Engineer: This site on a probable chorismate pyruvate-lyase asks a binder to satisfy the backbone hydrogen bonds of an exposed strand while fitting among charged and nonpolar side chains. We start from a 93-residue minibinder.

The target sequence is MSAAWWQWVASTDSLTARLIAASERPFRVRLVHQGIERPRRDEALALGLAHTDVAWIREVMLMSGERPWVAARSVAPLDRIGCRRLRTLGERSLGSWLFAQHDLERDPIEVARVSPPGEGLWLRRSRFRHGGIQLLVQECFQREMAEDLGLSPT

The starting binder is MKVIKREKFNLELSNGDVKTAIVSVEKYKTEDGNVYYNVVVNVDGVERGVILTEEEFKKILKRYGFTLEELLEYFFERHKGIVQYLLEKVENR

Folding the sequences together gives this model.
């Protein structure tokens, strides 16, 4: 992983704030999908869910103008409090809500590169925990971001 | 980035094929002088890693009494199932 990619992948700061600062175009969040669905097998394993369990799924594309920069996917086990909170966030930064929690715990960042036919250049995943609520947050950095910021594809 | 340890392991796929897994400790130093480690498995370009602060890395080695070789074996054994799943998903027809 290059030093330039490291600055993006390993950062524990607000990704949204960093993307806004790096984007010469208007920053936008595009809702791709949200709802109650069966998570992928790897996601269920990470959250301690059975393969038949459903979770709240939220997918957005973080945009620099019309260019997709980050595909973000959030997976939350269903509970009355956790699901309601995620629904009320809308298209606002999930990180802002999480980092406002006093006792927020974050597991070490997992990174992956699936090449080819990966969905992007780099994938990162973090599990957040707060007061019995779990949230898996996954970000897939897109080729357009690498092109726009002069990041190495390798 | 600097690879400070690397070992090879065998990963058996569900079809009976055996792939070489390269497991490494990669050291990163940021411009502000902070040190991080990535413990990573690579199989045919599929990578799975965990990023650790310098303190977390040292704490793991000290708490469990690991050599670097033992850390890599532990990491491989813990993550080989996920890596196998990801690799077979990429190769699935």

Analyst: Every structure here is modeled, and every outcome is a prediction rather than a measurement. The binder's fourth strand pairs with the target backbone at Ile109, Val111 and Arg113, while its second and third strands meet Trp6 on a target helix.

Engineer: What does R48F do? Binder Arg48, on the fourth strand, forms a salt bridge with target Glu110 and lies near target Arg125.

Analyst: It is computed to be favorable, and this variant becomes the parent sequence. Phe48 rests against Glu110, and binder Tyr85 and Val90 gain contacts with target Asp42 and Val114, respectively. Relieving repulsion from Arg125 may outweigh losing the salt bridge.

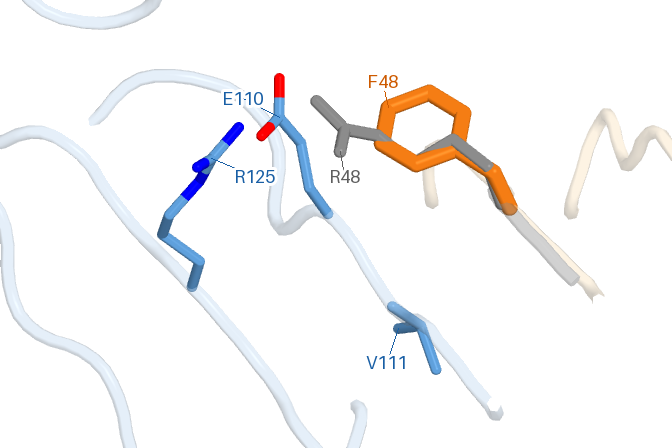
R48F beside target Glu110, Val111 and Arg125, with the old side chain gray, the new one orange and target residues blue. In every panel, a dashed line is a polar contact in that particular model; the text counts only contacts that most of the models share.

Engineer: On the same strand, Leu52 sits against target Pro108. What about L52N?

Analyst: The calculation disfavors it, so leucine stays. Asn52 hardly reaches the proline, and a polar amide is probably a poor partner for that nonpolar ring.

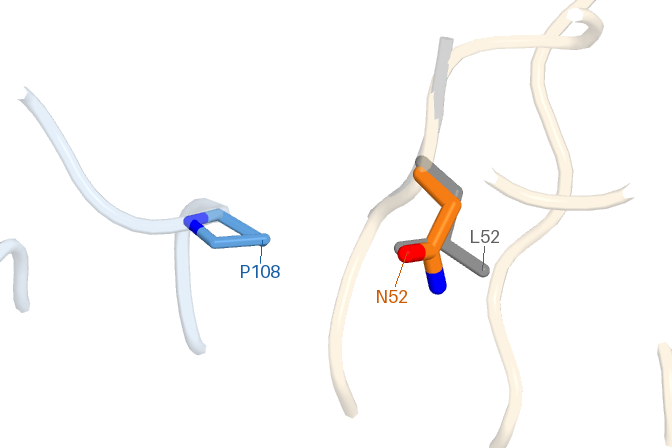
L52N with target Pro108.

Engineer: How does F48W fare, enlarging the ring that lies against target Glu110?

Analyst: It is computed to be unfavorable, and Phe48 remains. Tryptophan reaches target Ala112 and Arg125 as well as Glu110, so lost contacts do not explain the result. The larger ring may fit less comfortably.

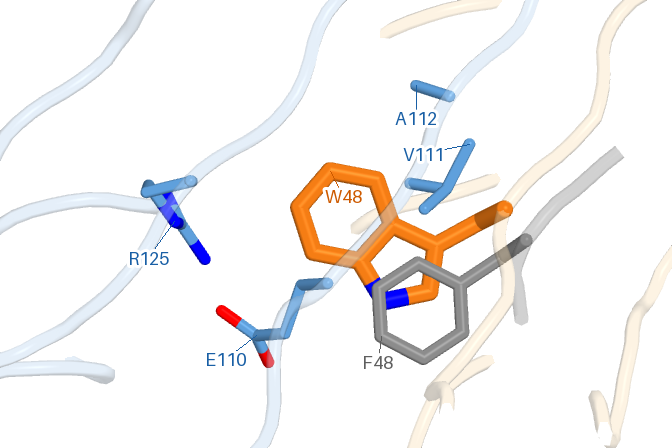
F48W with target Glu110, Val111, Ala112 and Arg125.

Engineer: Val90, in the binder's second helix, touches target Val114. What happens with V90A?

Analyst: The prediction is about the same, and valine is retained. Alanine only grazes Val114, suggesting that this contact contributes little.

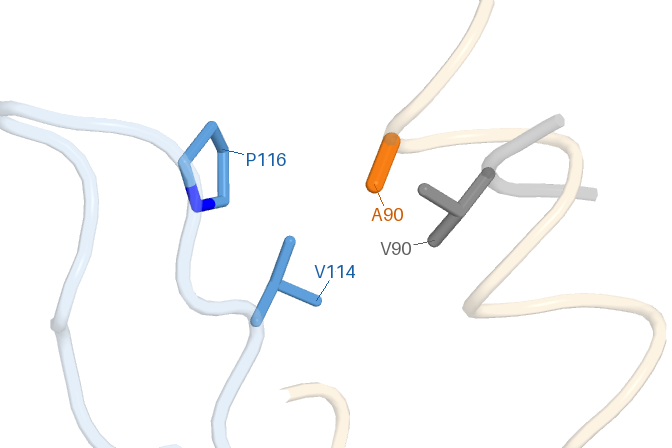
V90A with target Val114 and Pro116.

Engineer: And E47A? Binder Glu47 pairs its fourth-strand backbone with that of target Arg113.

Analyst: It is computed to be neutral, leaving the parent sequence as it is. Alanine keeps that hydrogen bond, which needs no particular side chain, and the backbone of binder Gly45 also bonds to Arg113.

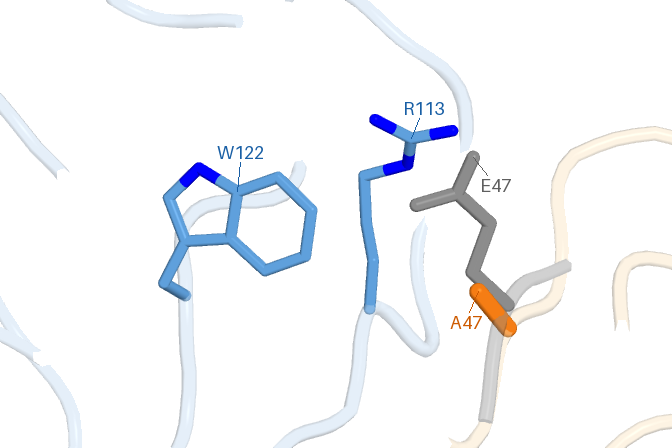
E47A with target Arg113 and Trp122.

Engineer: Thr30, on the binder's second strand, only brushes target Trp6. What does T30S give?

Analyst: This mutation is favored by the calculation and carried forward. Ser30 hydrogen-bonds to Trp6. Threonine also has a hydroxyl, so removing its methyl group may let that hydroxyl turn toward the tryptophan.

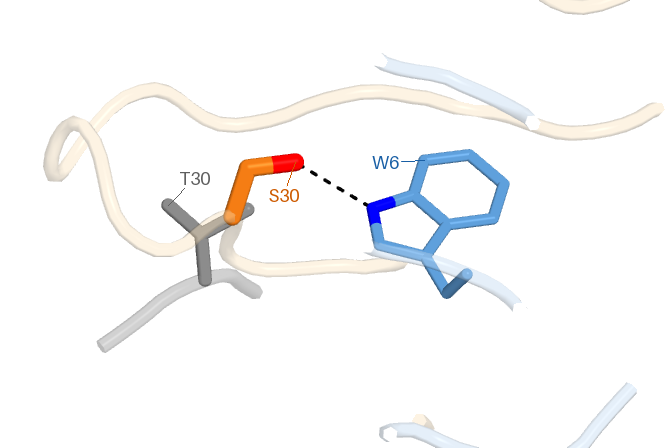
T30S with target Trp6.

Engineer: What about N38F on the third strand, where asparagine makes scant contact with target Trp6 and Val111?

Analyst: It is computed to be favorable and joins the parent sequence. Phe38 lies against target Met1, Trp6 and Val111, and binder Ile51 now also touches target Val9. The ring likely fills a nonpolar space between the target's helix and strand.

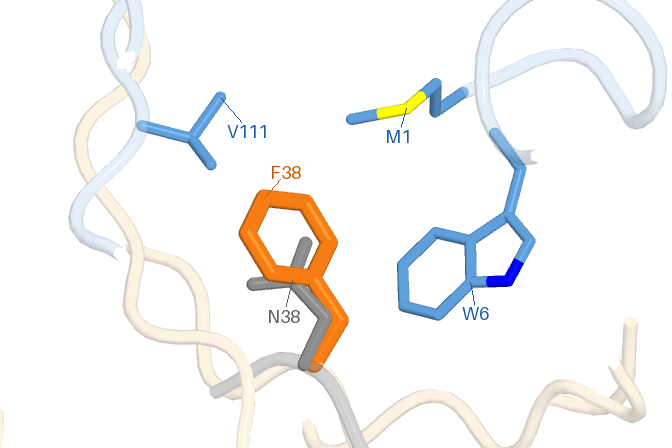
N38F with target Met1, Trp6 and Val111.

Engineer: In this new parent sequence, Val90 still meets target Val114. How does V90A fare here?

Analyst: Again the calculation is indifferent, and valine stays. Alanine gives up most of the contact, which appears dispensable in both backgrounds.

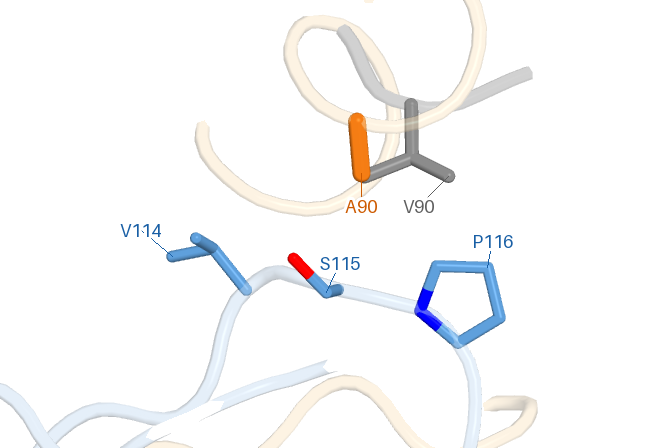
V90A with target Val114, Ser115 and Pro116.

Engineer: Its neighbor Lys89 has no consistent target contact. What does reversing the charge with K89D do?

Analyst: The outcome is essentially unchanged, so lysine remains. Asp89 finds no partner either. Binder Glu47 gains packing and a salt bridge with target Arg113, without evident benefit.

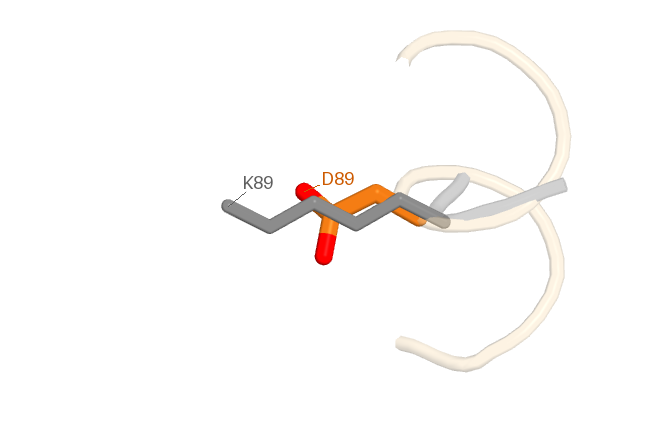
K89D, with no target residue close enough to draw.

Engineer: Tyr28, on the second strand, leans on target Trp6 and hydrogen-bonds to the backbone of target Met1. What follows from Y28G?

Analyst: It is strongly disfavored by the calculation, and tyrosine is kept. Glycine loses the hydrogen bond and nearly all contact with Trp6, and binder Ser30 loses its bond to Trp6 too. The binder's own Met1 now touches that tryptophan, but apparently cannot replace the ring. Glycine may also loosen the strand.

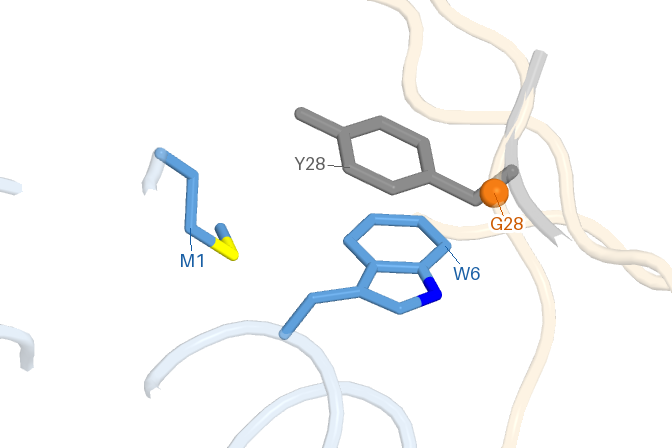
Y28G with target Met1 and Trp6.

Engineer: What about V3I, on the first strand, where valine makes no lasting contact with the target?

Analyst: That variant comes out level with the parent sequence and is set aside. Isoleucine also stays clear of the target, presumably why the extra carbon matters little.

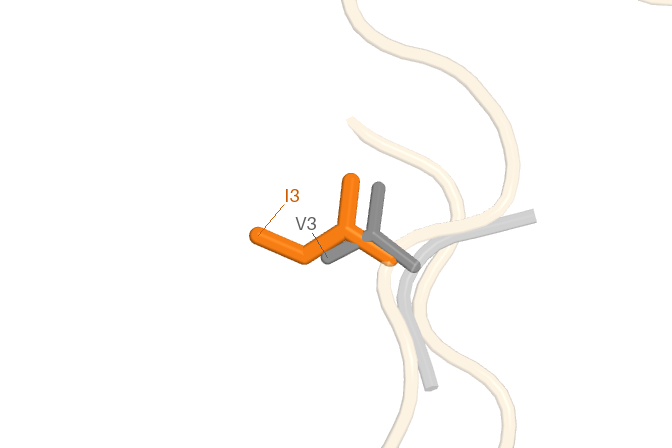
V3I, with no target residue near enough to show.

Engineer: Lys29, on the second strand, just skims target Gln7. How does K29Q compare?

Analyst: No real difference is predicted, and Lys29 stays. Glutamine has no stable target contact. Side chains alternate faces along a strand, so this one probably points away from the surface that binder Tyr28 and Ser30 use.

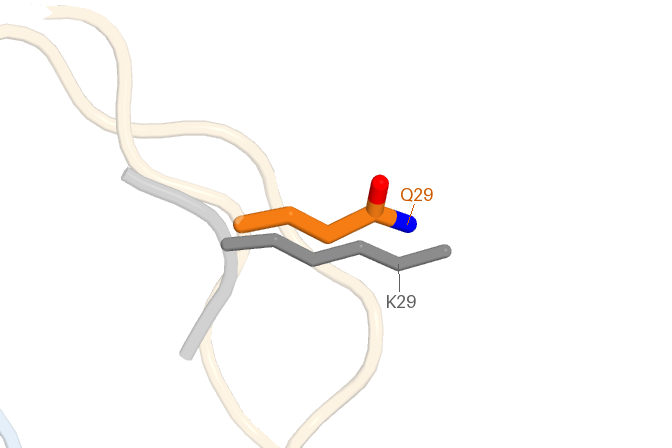
K29Q, with no target residue within drawing range.

Engineer: Glu31, in a binder loop, touches target Gln7, makes a backbone hydrogen bond to it, and forms a salt bridge with target Arg18. What does E31L do?

Analyst: It is computed to be about neutral and is not adopted. Leucine holds none of those contacts. They may be worth little overall because water competes for exposed polar groups.

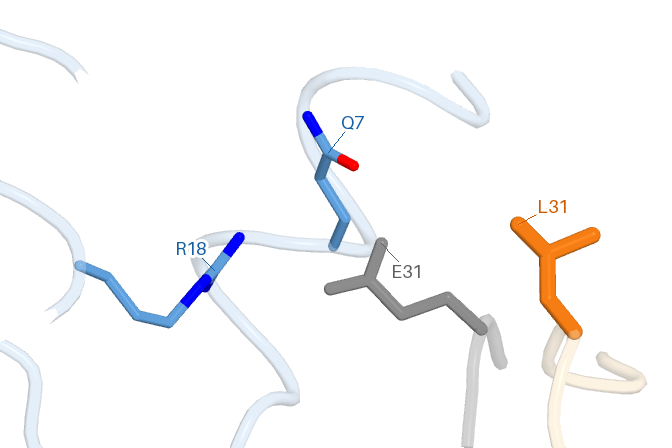
E31L with target Gln7 and Arg18.

Engineer: And E47D, shortening the residue whose backbone pairs with target Arg113?

Analyst: The calculation has no clear preference, so Glu47 remains. Aspartate keeps the pairing and adds a salt bridge to Arg113, while binder Gly45 gains a backbone bond with target Ser115. With glutamate, alanine and aspartate faring alike, the backbone seems to be what counts here.

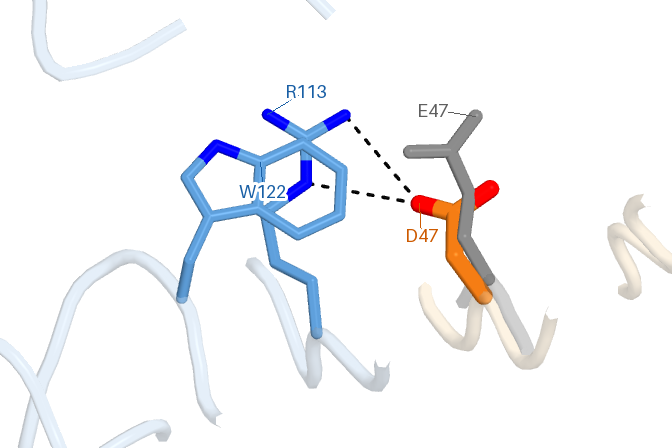
E47D with target Arg113 and Trp122.

Engineer: Phe48 rests on target Glu110. What if F48R restores the starting residue?

Analyst: The reversal is disfavored by the calculation, and phenylalanine stays. Arginine again sits near target Arg125, now without a salt bridge to Glu110, although binder Gly45 gains a backbone bond to target Ser115. This supports the idea of charge repulsion at this position.

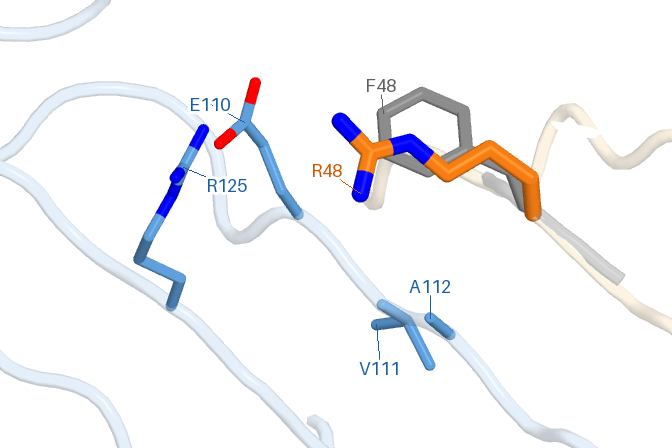
F48R with target Glu110, Val111, Ala112 and Arg125.

Engineer: What does Y28V do, given tyrosine's contact with target Trp6 and its bond to the backbone of target Met1?

Analyst: It is computed to be unfavorable, so Tyr28 is retained. Valine still touches Trp6, but the Met1 bond disappears, as does the bond from binder Ser30 to Trp6. New contacts from binder Met1 to target Met1 and Trp6, and from binder Tyr85 to target Asp42, do not compensate. Tyrosine's reach and hydroxyl probably supply what valine and glycine cannot.

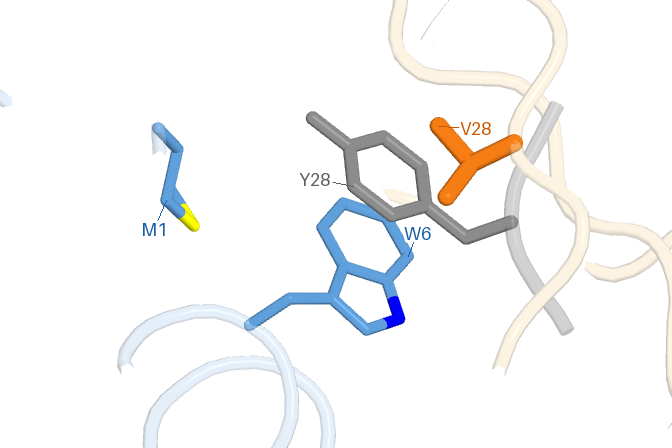
Y28V with target Met1 and Trp6.

Engineer: Ile51, on the fourth strand, nestles among target Trp6, Val9, Ala10, Ile109 and Val111, and pairs with the backbone of Ile109. What about I51M?

Analyst: That mutation is computed to be highly unfavorable, and isoleucine stays. Methionine keeps the backbone bond and most neighbors but loses packing against Ile109. Binder Ser30 loses its bond to Trp6, while binder Tyr85 gains contact with target Asp42. The contacts only partly explain so large an effect; a flexible, unbranched chain may fit this hollow poorly.

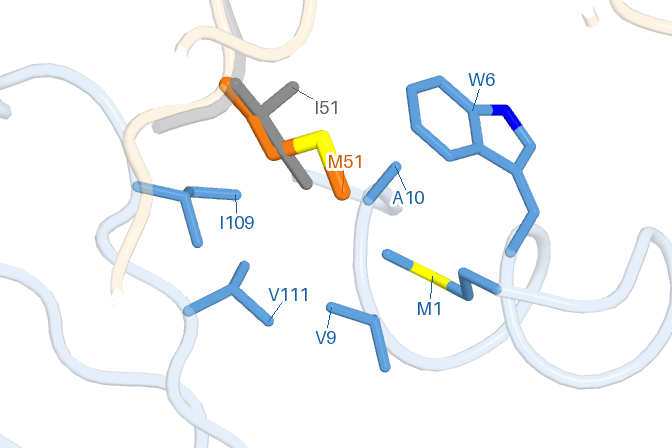
I51M with target Met1, Trp6, Val9, Ala10, Ile109 and Val111.

Engineer: Which design comes out best overall?

Analyst: The variant carrying T30S+N38F+R48F is strongly favored over the start by the calculation, and its interface is predicted with confidence.

Its sequence is MKVIKREKFNLELSNGDVKTAIVSVEKYKSEDGNVYYFVVVNVDGVEFGVILTEEEFKKILKRYGFTLEELLEYFFERHKGIVQYLLEKVENR

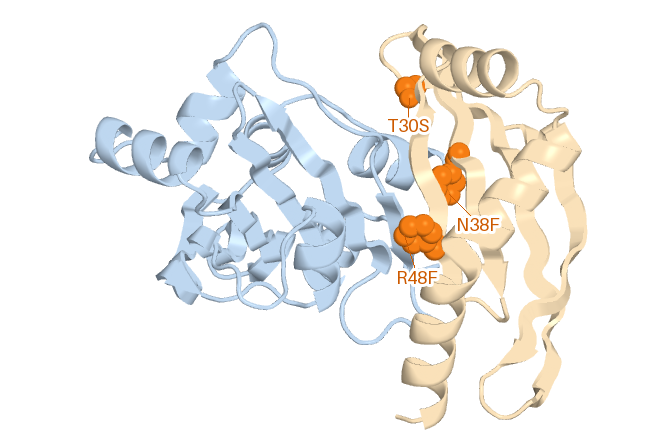
The final complex, with the target pale blue, the binder pale orange and the side chains changed by T30S+N38F+R48F as orange spheres.

Engineer: So what does this target want from a binder?

Analyst: The predictions favor a strand that pairs through binder positions 47, 49 and 51, alongside a close-fitting cluster around target Trp6. On the binder, that means branched, nonpolar Ile51, aromatic Phe38, the ring and hydroxyl of Tyr28, and the small hydroxyl side chain of Ser30. Binder Tyr36 also touches the tryptophan, though no variant tests it. Along the paired strand, they favor uncharged Phe48 against target Glu110 and nonpolar Leu52 against target Pro108.

The substitutions tried at binder positions 3, 29, 31, 47, 89 and 90 make little computed difference, even when salt bridges come or go. The predictions argue against arginine or tryptophan at 48, asparagine at 52 and valine at 28, and most strongly against glycine at 28 or methionine at 51.